Engineer: The target is a putative phage associated protein from Pseudomonadota, and the binder is a 93-residue minibinder. What makes this site hard?

Analyst: It is a chemical patchwork. Acidic side chains sit close to arginines, with exposed prolines and aromatic rings between them. A binder has to answer each charge with its opposite and still lay flat, greasy surface against the prolines.

Engineer: Here are the sequences we begin from.
Target: MKVEIGKLFGRELLNFPPSDQLKIKNFIKHVQAHGLNNLEGRNKNSDNVPTDDKDFVKKVKLAQAHRLWHYHIGIVDYDMTKSFGDRTSEYVLHYKNELSPGELRIIDFSTHPPFRPPTPPYLEE
Starting binder: LSKEDVEIFNKLKRLYIEDARKRKGPYRIKMSDDGDKVYISATPKELENFKEWLKELAKKDGSLKKDVERVLYLIDNDPNVKIYYYDDDDDDQ

Here is the predicted structure of the unmutated complex.
Amino acid sequence: MKVEIGKLFGRELLNFPPSDQLKIKNFIKHVQAHGLNNLEGRNKNSDNVPTDDKDFVKKVKLAQAHRLWHYHIGIVDYDMTKSFGDRTSEYVLHYKNELSPGELRIIDFSTHPPFRPPTPPYLEE
Amino acid sequence: LSKEDVEIFNKLKRLYIEDARKRKGPYRIKMSDDGDKVYISATPKELENFKEWLKELAKKDGSLKKDVERVLYLIDNDPNVKIYYYDDDDDDQ
């Protein structure tokens, strides 16, 4: 797959510790070679909002409008009590999926939990 | 913001991330820039915690005092520091 980097995320990435940058680089290499197949971490469409969330409609509309997905990148570490393909981590990468066929853009990095979706400047580039 | 101001934000951001990693914990404030503006995403409580962290940093390392004072001033006064608030809800601790 083709992997693009959002402008704001790309600038923020320069400030990450080298070990975090390496994990993100390895994810990019994996996606370029294998697409979204055989990922170690949990990878979810961000429109999977709990139905009891007070902002359910708003959050689902945001995720669908921007084709948002999030991937557990193994930063700081993976929860190894979960199986391969379903491992969670403290942080996720946010990406826009299917910008064109076989293309995604990594736009943000934030906690989960708590889930912190991209704010407007990350979405609007 | 001047190039120098953006660089001060980035310098303190790197220290903030490094400090969180030493404590094996997440950092909660998200901060980036486009070269002209700084973008902060946080709850109001997380922003207050970041400001307190900056004040403590200046006490521990006097060489950073001017940088901390500049960033605190810019956060409160400069329209090119854009703050995007998440709700103050405690989703998970």

Analyst: Everything said here about structure or binding is computed, not measured at the bench, so whether any of these designs really binds is unknown. A variant replaces the working design only if it is predicted to bind better; otherwise the next one starts from the same working design again.

Engineer: First, a double variant: phenylalanine in place of Arg21 and phenylalanine in place of Tyr39. Arg21, in the binder's first helix, pairs with target Asp20 and rests on Val76. Tyr39, on the second strand, touches target Leu8 and Pro121. What verdict would you give the pair for binding?

Analyst: Unfavourable; predicted binding goes down. Phe21 moves onto target Phe16 and Pro17, while Phe39 keeps both of its neighbours. The loss of the charge pair with Asp20 may be the cost, but this variant can't separate the two mutations.

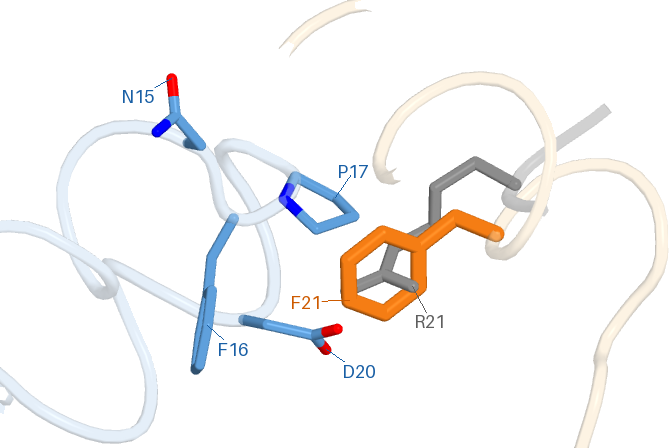
Phenylalanine in place of Arg21, with the old side chain in gray, the new one in orange and target residues Asn15, Phe16, Pro17 and Asp20 in blue. In every panel, a dashed line is a polar contact in that particular model; the text counts only contacts that most of the models share.

Engineer: Next, valine in place of Ser32, on the binder's first strand, where the serine lies against target Glu12 and Tyr122. Good or bad for binding?

Analyst: Bad, by the prediction. Val32 keeps those neighbours and adds target Leu8 and Arg11, so it touches more and still fares worse. Perhaps a side chain that cannot hydrogen-bond is a poor fit among charged groups.

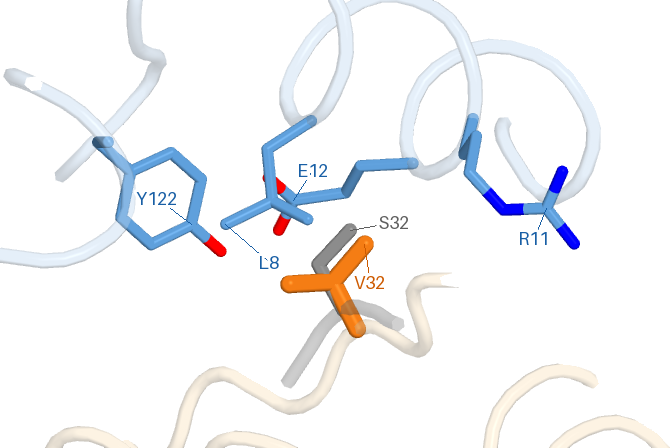
Valine in place of Ser32, near target residues Leu8, Arg11, Glu12 and Tyr122.

Engineer: Is tryptophan in place of Thr43 a gain-of-affinity substitution? Thr43 is in a binder loop and only grazes target Arg116.

Analyst: No, it is predicted to reduce affinity. Trp43 does settle against target Pro114 and Arg116, but binder Tyr86 loses its hydrogen bond to the backbone of target Pro117. The large ring may disturb its surroundings, though the contacts don't settle the matter.

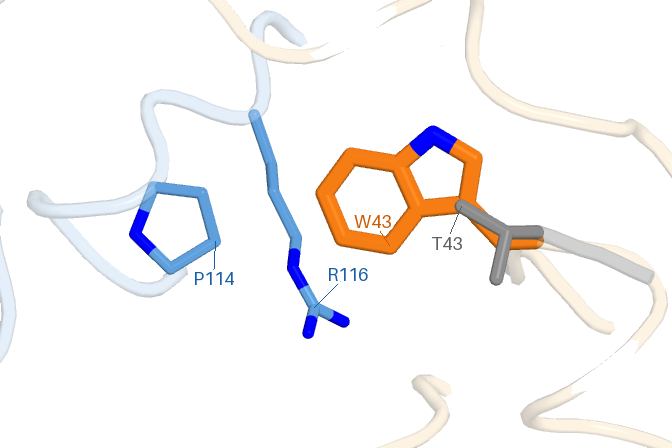
Tryptophan in place of Thr43, beside target residues Pro114 and Arg116.

Engineer: What verdict for tyrosine in place of Gly35? That glycine is in a binder loop, just within reach of target Arg11.

Analyst: Neutral; predicted binding is flat. Tyr35 gains a hydrogen bond to Arg11, but binder Asp33 loses its backbone hydrogen bond to the same arginine. One contact may simply be traded for the other.

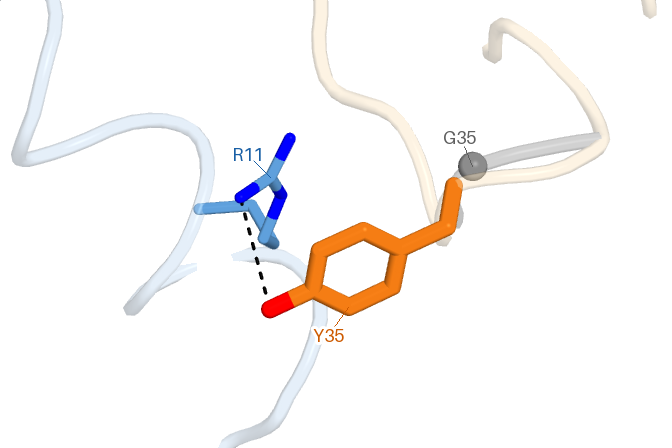
Tyrosine in place of Gly35, with target residue Arg11.

Engineer: Now two mutations on the first helix: glutamine in place of Asn10 and phenylalanine in place of Arg14. Both old residues hydrogen-bond to target Asn15 and lie against it. Good or bad for binding?

Analyst: Bad, as modelled. Gln10 only brushes target Arg11 and Asn15, Phe14 only brushes Asn15, and both hydrogen bonds are gone. A polar asparagine probably wants polar partners, but the blame can't be divided between the two.

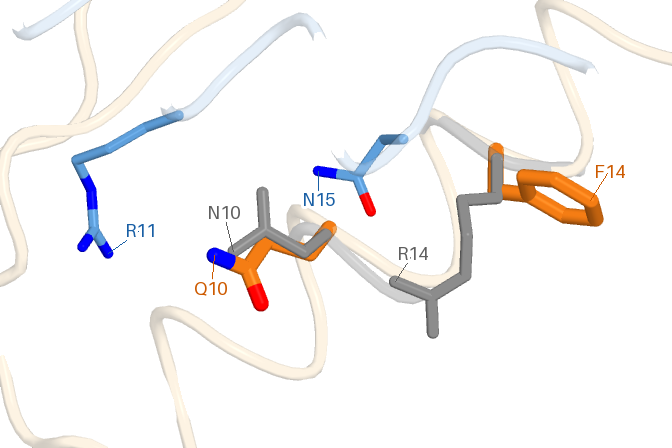
Glutamine in place of Asn10 and phenylalanine in place of Arg14, near target residues Arg11 and Asn15.

Engineer: Another pair, in the loop after that helix: glutamate in place of Pro26 and arginine in place of Tyr27. Both old residues rest on target Tyr91, and Tyr27 also gives it a backbone hydrogen bond. Is this a gain-of-affinity change?

Analyst: Yes, predicted affinity improves, and both mutations are carried forward. Oddly, Glu26 has no lasting contact and Arg27 just reaches Tyr91. Binder Arg21 now covers target Ile75 and Tyr91, which may make up for the loss. The contacts don't fully explain the gain, and the credit belongs to the pair.

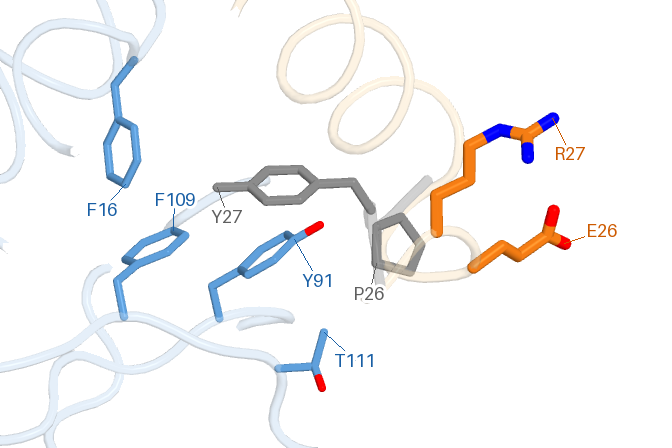
Arginine in place of Tyr27 and glutamate in place of Pro26, with target residues Phe16, Tyr91, Phe109 and Thr111.

Engineer: On that new working design, what verdict for asparagine in place of Gln93, at the binder's tail? The glutamine has no lasting contact with the target.

Analyst: Neutral; binding is predicted to stay flat. Asn93 finds no lasting contact either, and the two side chains are chemically alike.

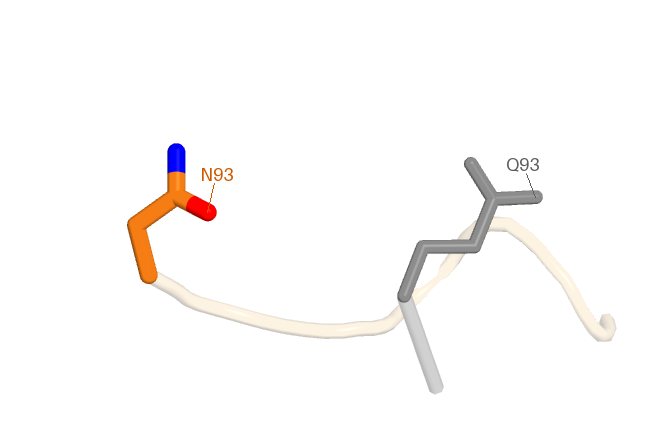
Asparagine in place of Gln93, with no target residue close enough to be drawn.

Engineer: Good or bad: histidine in place of Asn10, which hydrogen-bonds to target Asn15 from the first helix?

Analyst: Bad, the model says. His10 keeps that hydrogen bond, so its loss can't be the reason. Nearby, binder Lys13 comes away from Asn15 and Ile17 from target Phe16; the bulkier ring may be crowding the helix.

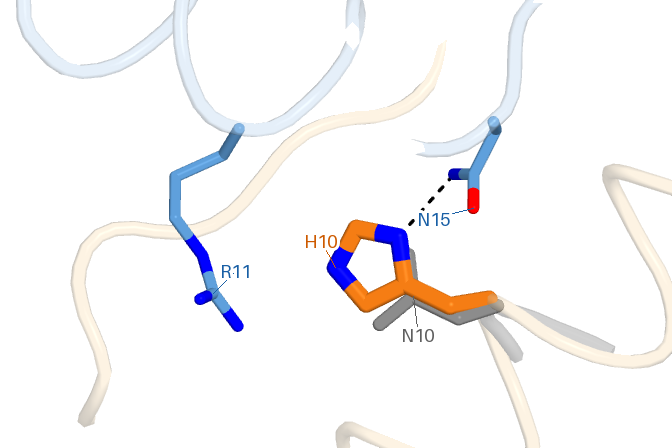
Histidine in place of Asn10, near target residues Arg11 and Asn15.

Engineer: And histidine in place of Asn10 together with asparagine in place of Gln93? The old residues are as before: one bonded to target Asn15, the other free. Is it a gain-of-affinity variant?

Analyst: No, it is predicted to reduce affinity. His10 again bonds to Asn15, and Asn93 grazes target Lys44 and Pro50. Since the tail mutation alone is neutral and the histidine alone is harmful, the histidine is the likely cause.

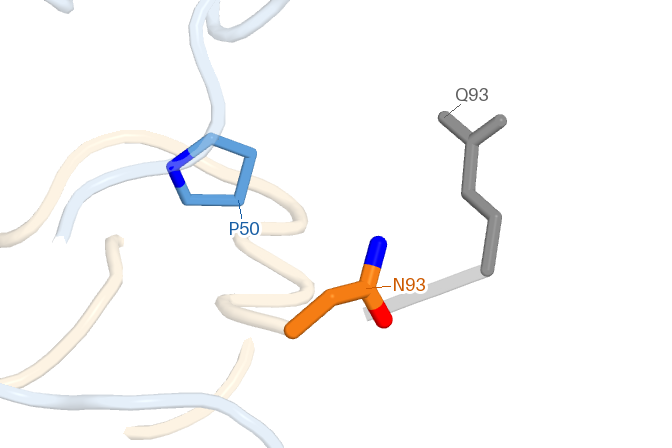
Asparagine in place of Gln93, from the variant that also carries histidine at position 10, with target residue Pro50.

Engineer: What verdict for glycine in place of Ala20, on the first helix, where the alanine only skims target Tyr91?

Analyst: Unfavourable; predicted binding goes down. Gly20 skims Tyr91 just the same, but binder Arg28 leaves target Thr111 and Pro114. Glycine tends to loosen helices, which may be what shifts the neighbours.

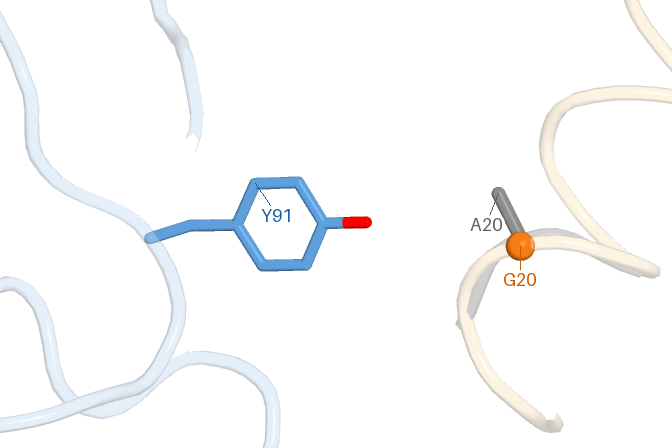
Glycine in place of Ala20, beside target residue Tyr91.

Engineer: Next, tyrosine in place of Lys30 and phenylalanine in place of Tyr84. Lys30, on the first strand, pairs with target Asp108 and touches Tyr122. Tyr84, on the third strand, covers target Thr119, Pro120 and Pro121. Good or bad for binding?

Analyst: Bad, and by a wide margin in the prediction. The model can't place this variant reliably, so no new contacts can be read. Tyrosine has no positive charge to offer Asp108, a plausible factor, but the two mutations can't be told apart.

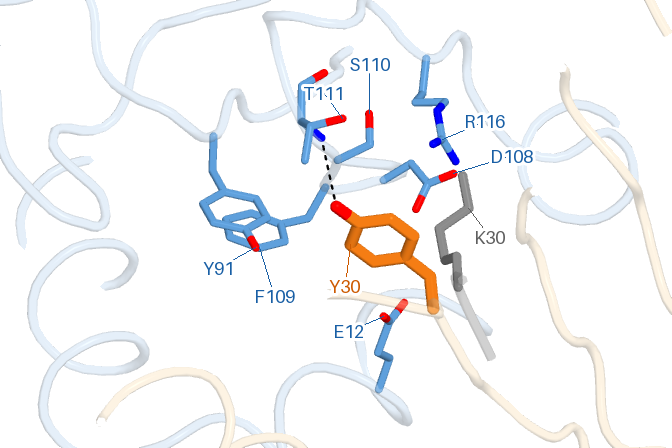
Tyrosine in place of Lys30, with target residues Glu12, Tyr91, Asp108, Phe109, Ser110, Thr111 and Arg116.

Engineer: Is asparagine in place of Asp33, with tryptophan in place of Tyr84, a gain-of-affinity variant? Asp33, on the first strand, holds target Arg11 by a salt bridge and a backbone hydrogen bond. Tyr84 covers the same threonine and prolines as before.

Analyst: No, predicted affinity drops sharply. Asn33 keeps the backbone hydrogen bond but, being uncharged, loses the salt bridge. Trp84 stays on Thr119 and Pro120 but leaves Pro121. The lost charge is a reasonable suspect, not an isolated one.

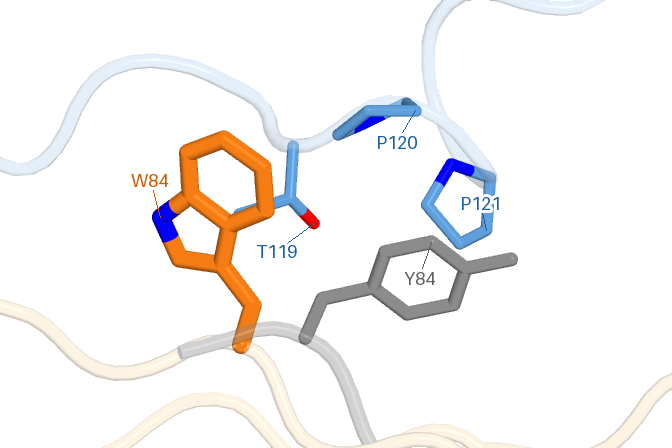
Tryptophan in place of Tyr84, with target residues Thr119, Pro120 and Pro121.

Engineer: What verdict for lysine in place of Arg14 with proline in place of Asp33? Arg14 hydrogen-bonds to target Asn15, and Asp33 grips target Arg11 as just described.

Analyst: Strongly unfavourable; predicted binding falls a long way. Neither Lys14 nor Pro33 holds on to the target, and the whole binder shifts its pose. Proline has no charge to answer Arg11, which may matter most, though the lysine can't be cleared.

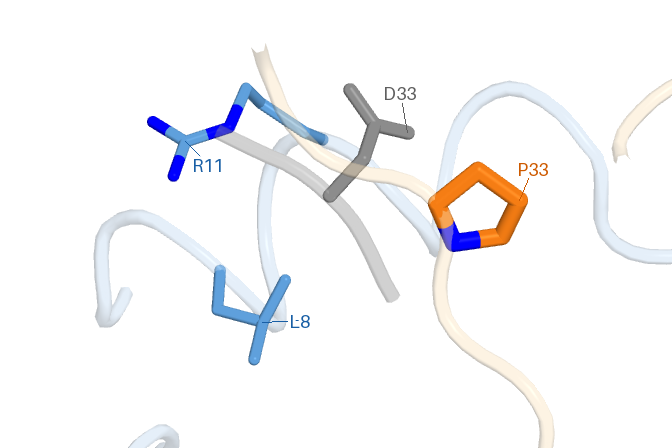
Proline in place of Asp33, near target residues Leu8 and Arg11.

Engineer: Good or bad: methionine in place of Lys13? This first-helix lysine forms a salt bridge with target Glu12 and also touches Asn15.

Analyst: Good, by the prediction, and it joins the working design. Met13 merely grazes Asn15, but binder Lys30 now forms a salt bridge with Glu12, so that acid still has a partner. That may offset the loss; it hardly explains a gain, since the same bridge appears in weaker variants.

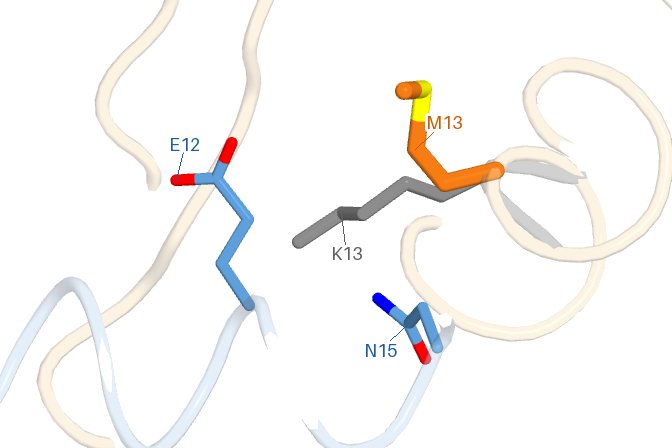
Methionine in place of Lys13, with target residues Glu12 and Asn15.

Engineer: Is phenylalanine in place of Tyr39, this time alone, a gain-of-affinity substitution? The tyrosine lies on target Leu8 and Pro121.

Analyst: No, predicted affinity is unchanged. Phe39 covers the same two residues, so the ring seems to matter more than the hydroxyl. It also points to the Arg21 mutation as the likelier fault in the first variant, though the background differs.

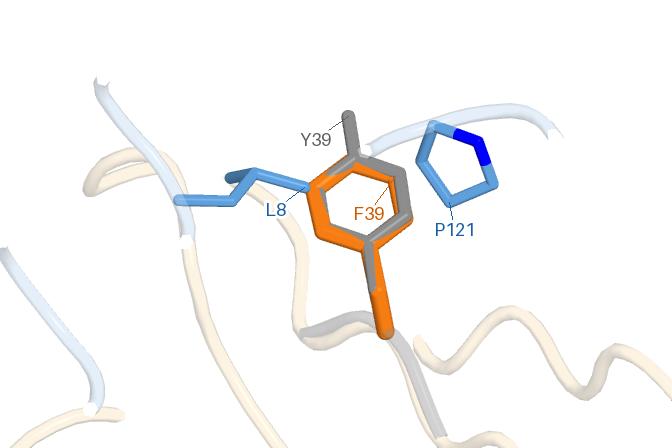
Phenylalanine in place of Tyr39, against target residues Leu8 and Pro121.

Engineer: What verdict for valine in place of Gln93? In the current working design this tail residue touches target His112 and Phe115.

Analyst: Neutral; predicted binding is flat. Val93 stays by Phe115, reaches target Ser46 and makes a backbone hydrogen bond to His112. The tail appears to keep enough contact with either side chain.

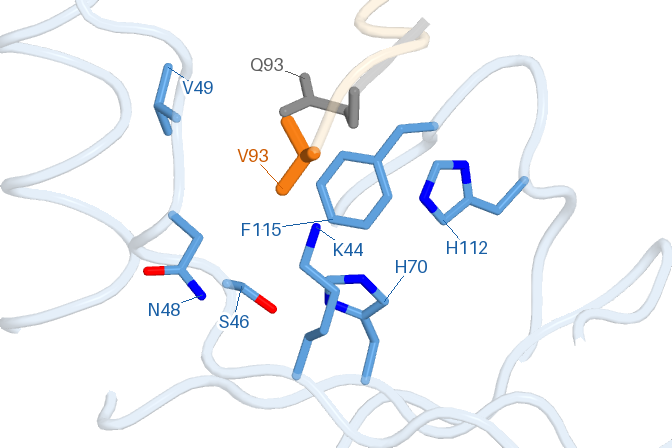
Valine in place of Gln93, with target residues Lys44, Ser46, Asn48, Val49, His70, His112 and Phe115.

Engineer: Good or bad: threonine in place of Glu46, on the second helix, which forms a salt bridge with target Arg116?

Analyst: Neither good nor bad, as predicted. Thr46 makes no lasting contact and the salt bridge is lost. Binder Asp89 also pairs with Arg116 in the working design, so Glu46 may be redundant.

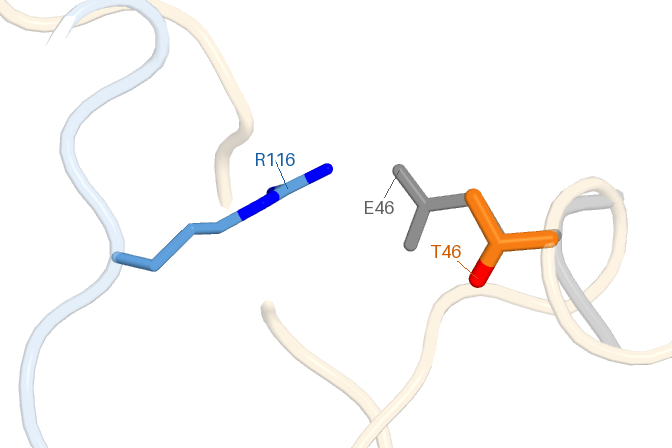
Threonine in place of Glu46, with target residue Arg116.

Engineer: Is aspartate in place of Tyr39 a gain-of-affinity substitution, given the tyrosine's place on target Leu8 and Pro121?

Analyst: No, it is predicted to reduce affinity. Asp39 still touches Pro121 but gives up Leu8. A small charged group is probably a poor match for a greasy patch that suits a ring.

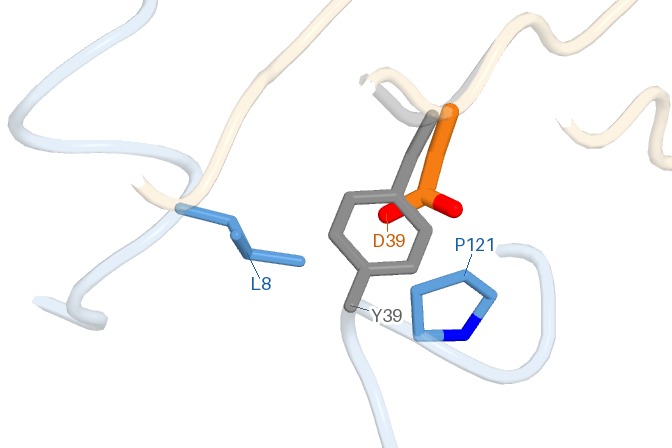
Aspartate in place of Tyr39, near target residues Leu8 and Pro121.

Engineer: So which design stands at the end?

Analyst: The one carrying Met13, Glu26 and Arg27, predicted to bind far better than the starting binder.
Final binder: LSKEDVEIFNKLMRLYIEDARKRKGERRIKMSDDGDKVYISATPKELENFKEWLKELAKKDGSLKKDVERVLYLIDNDPNVKIYYYDDDDDDQ

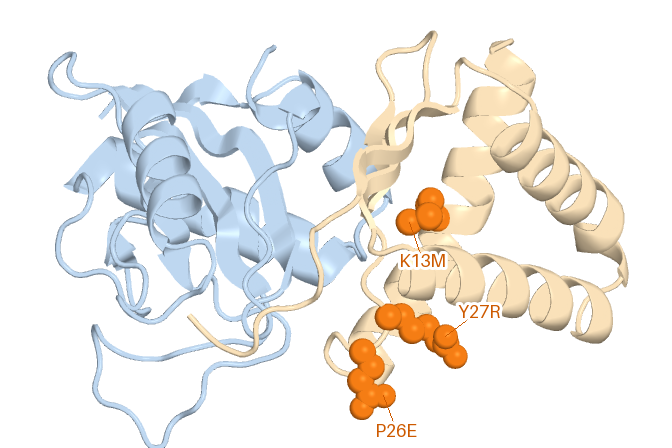
The whole final complex, with the target in pale blue, the binder in pale orange and the side chains that differ from the start as orange spheres.

Engineer: What does this target want from a binder?

Analyst: The predictions favor matched charges around a greasy core. On the binder, Asp33 answers target Arg11, Lys30 answers Glu12 and Asp108, and Arg21 answers Asp20 while covering nearby nonpolar residues. Changes at all three fare badly, but always alongside a second mutation, so their individual weights remain uncertain.

Position 10 favors asparagine against target Asn15; histidine is worse even with its hydrogen bond intact. Arg14 bonds to the same residue, but is never tested alone. Position 39 wants an aromatic ring on Leu8 and Pro121, with or without the hydroxyl, and not an acid. Tyr84 covers the neighbouring prolines and looks worth keeping, though it too is only tested in pairs.

Position 13 favors methionine over lysine, and the loop at 26 and 27 favors glutamate with arginine, as a pair. Positions 35, 46 and 93 tolerate the changes tried. What to avoid is valine at 32, tryptophan at 43 and glycine at 20. The first two add contacts and still lose, so more touching is not the same as better predicted binding.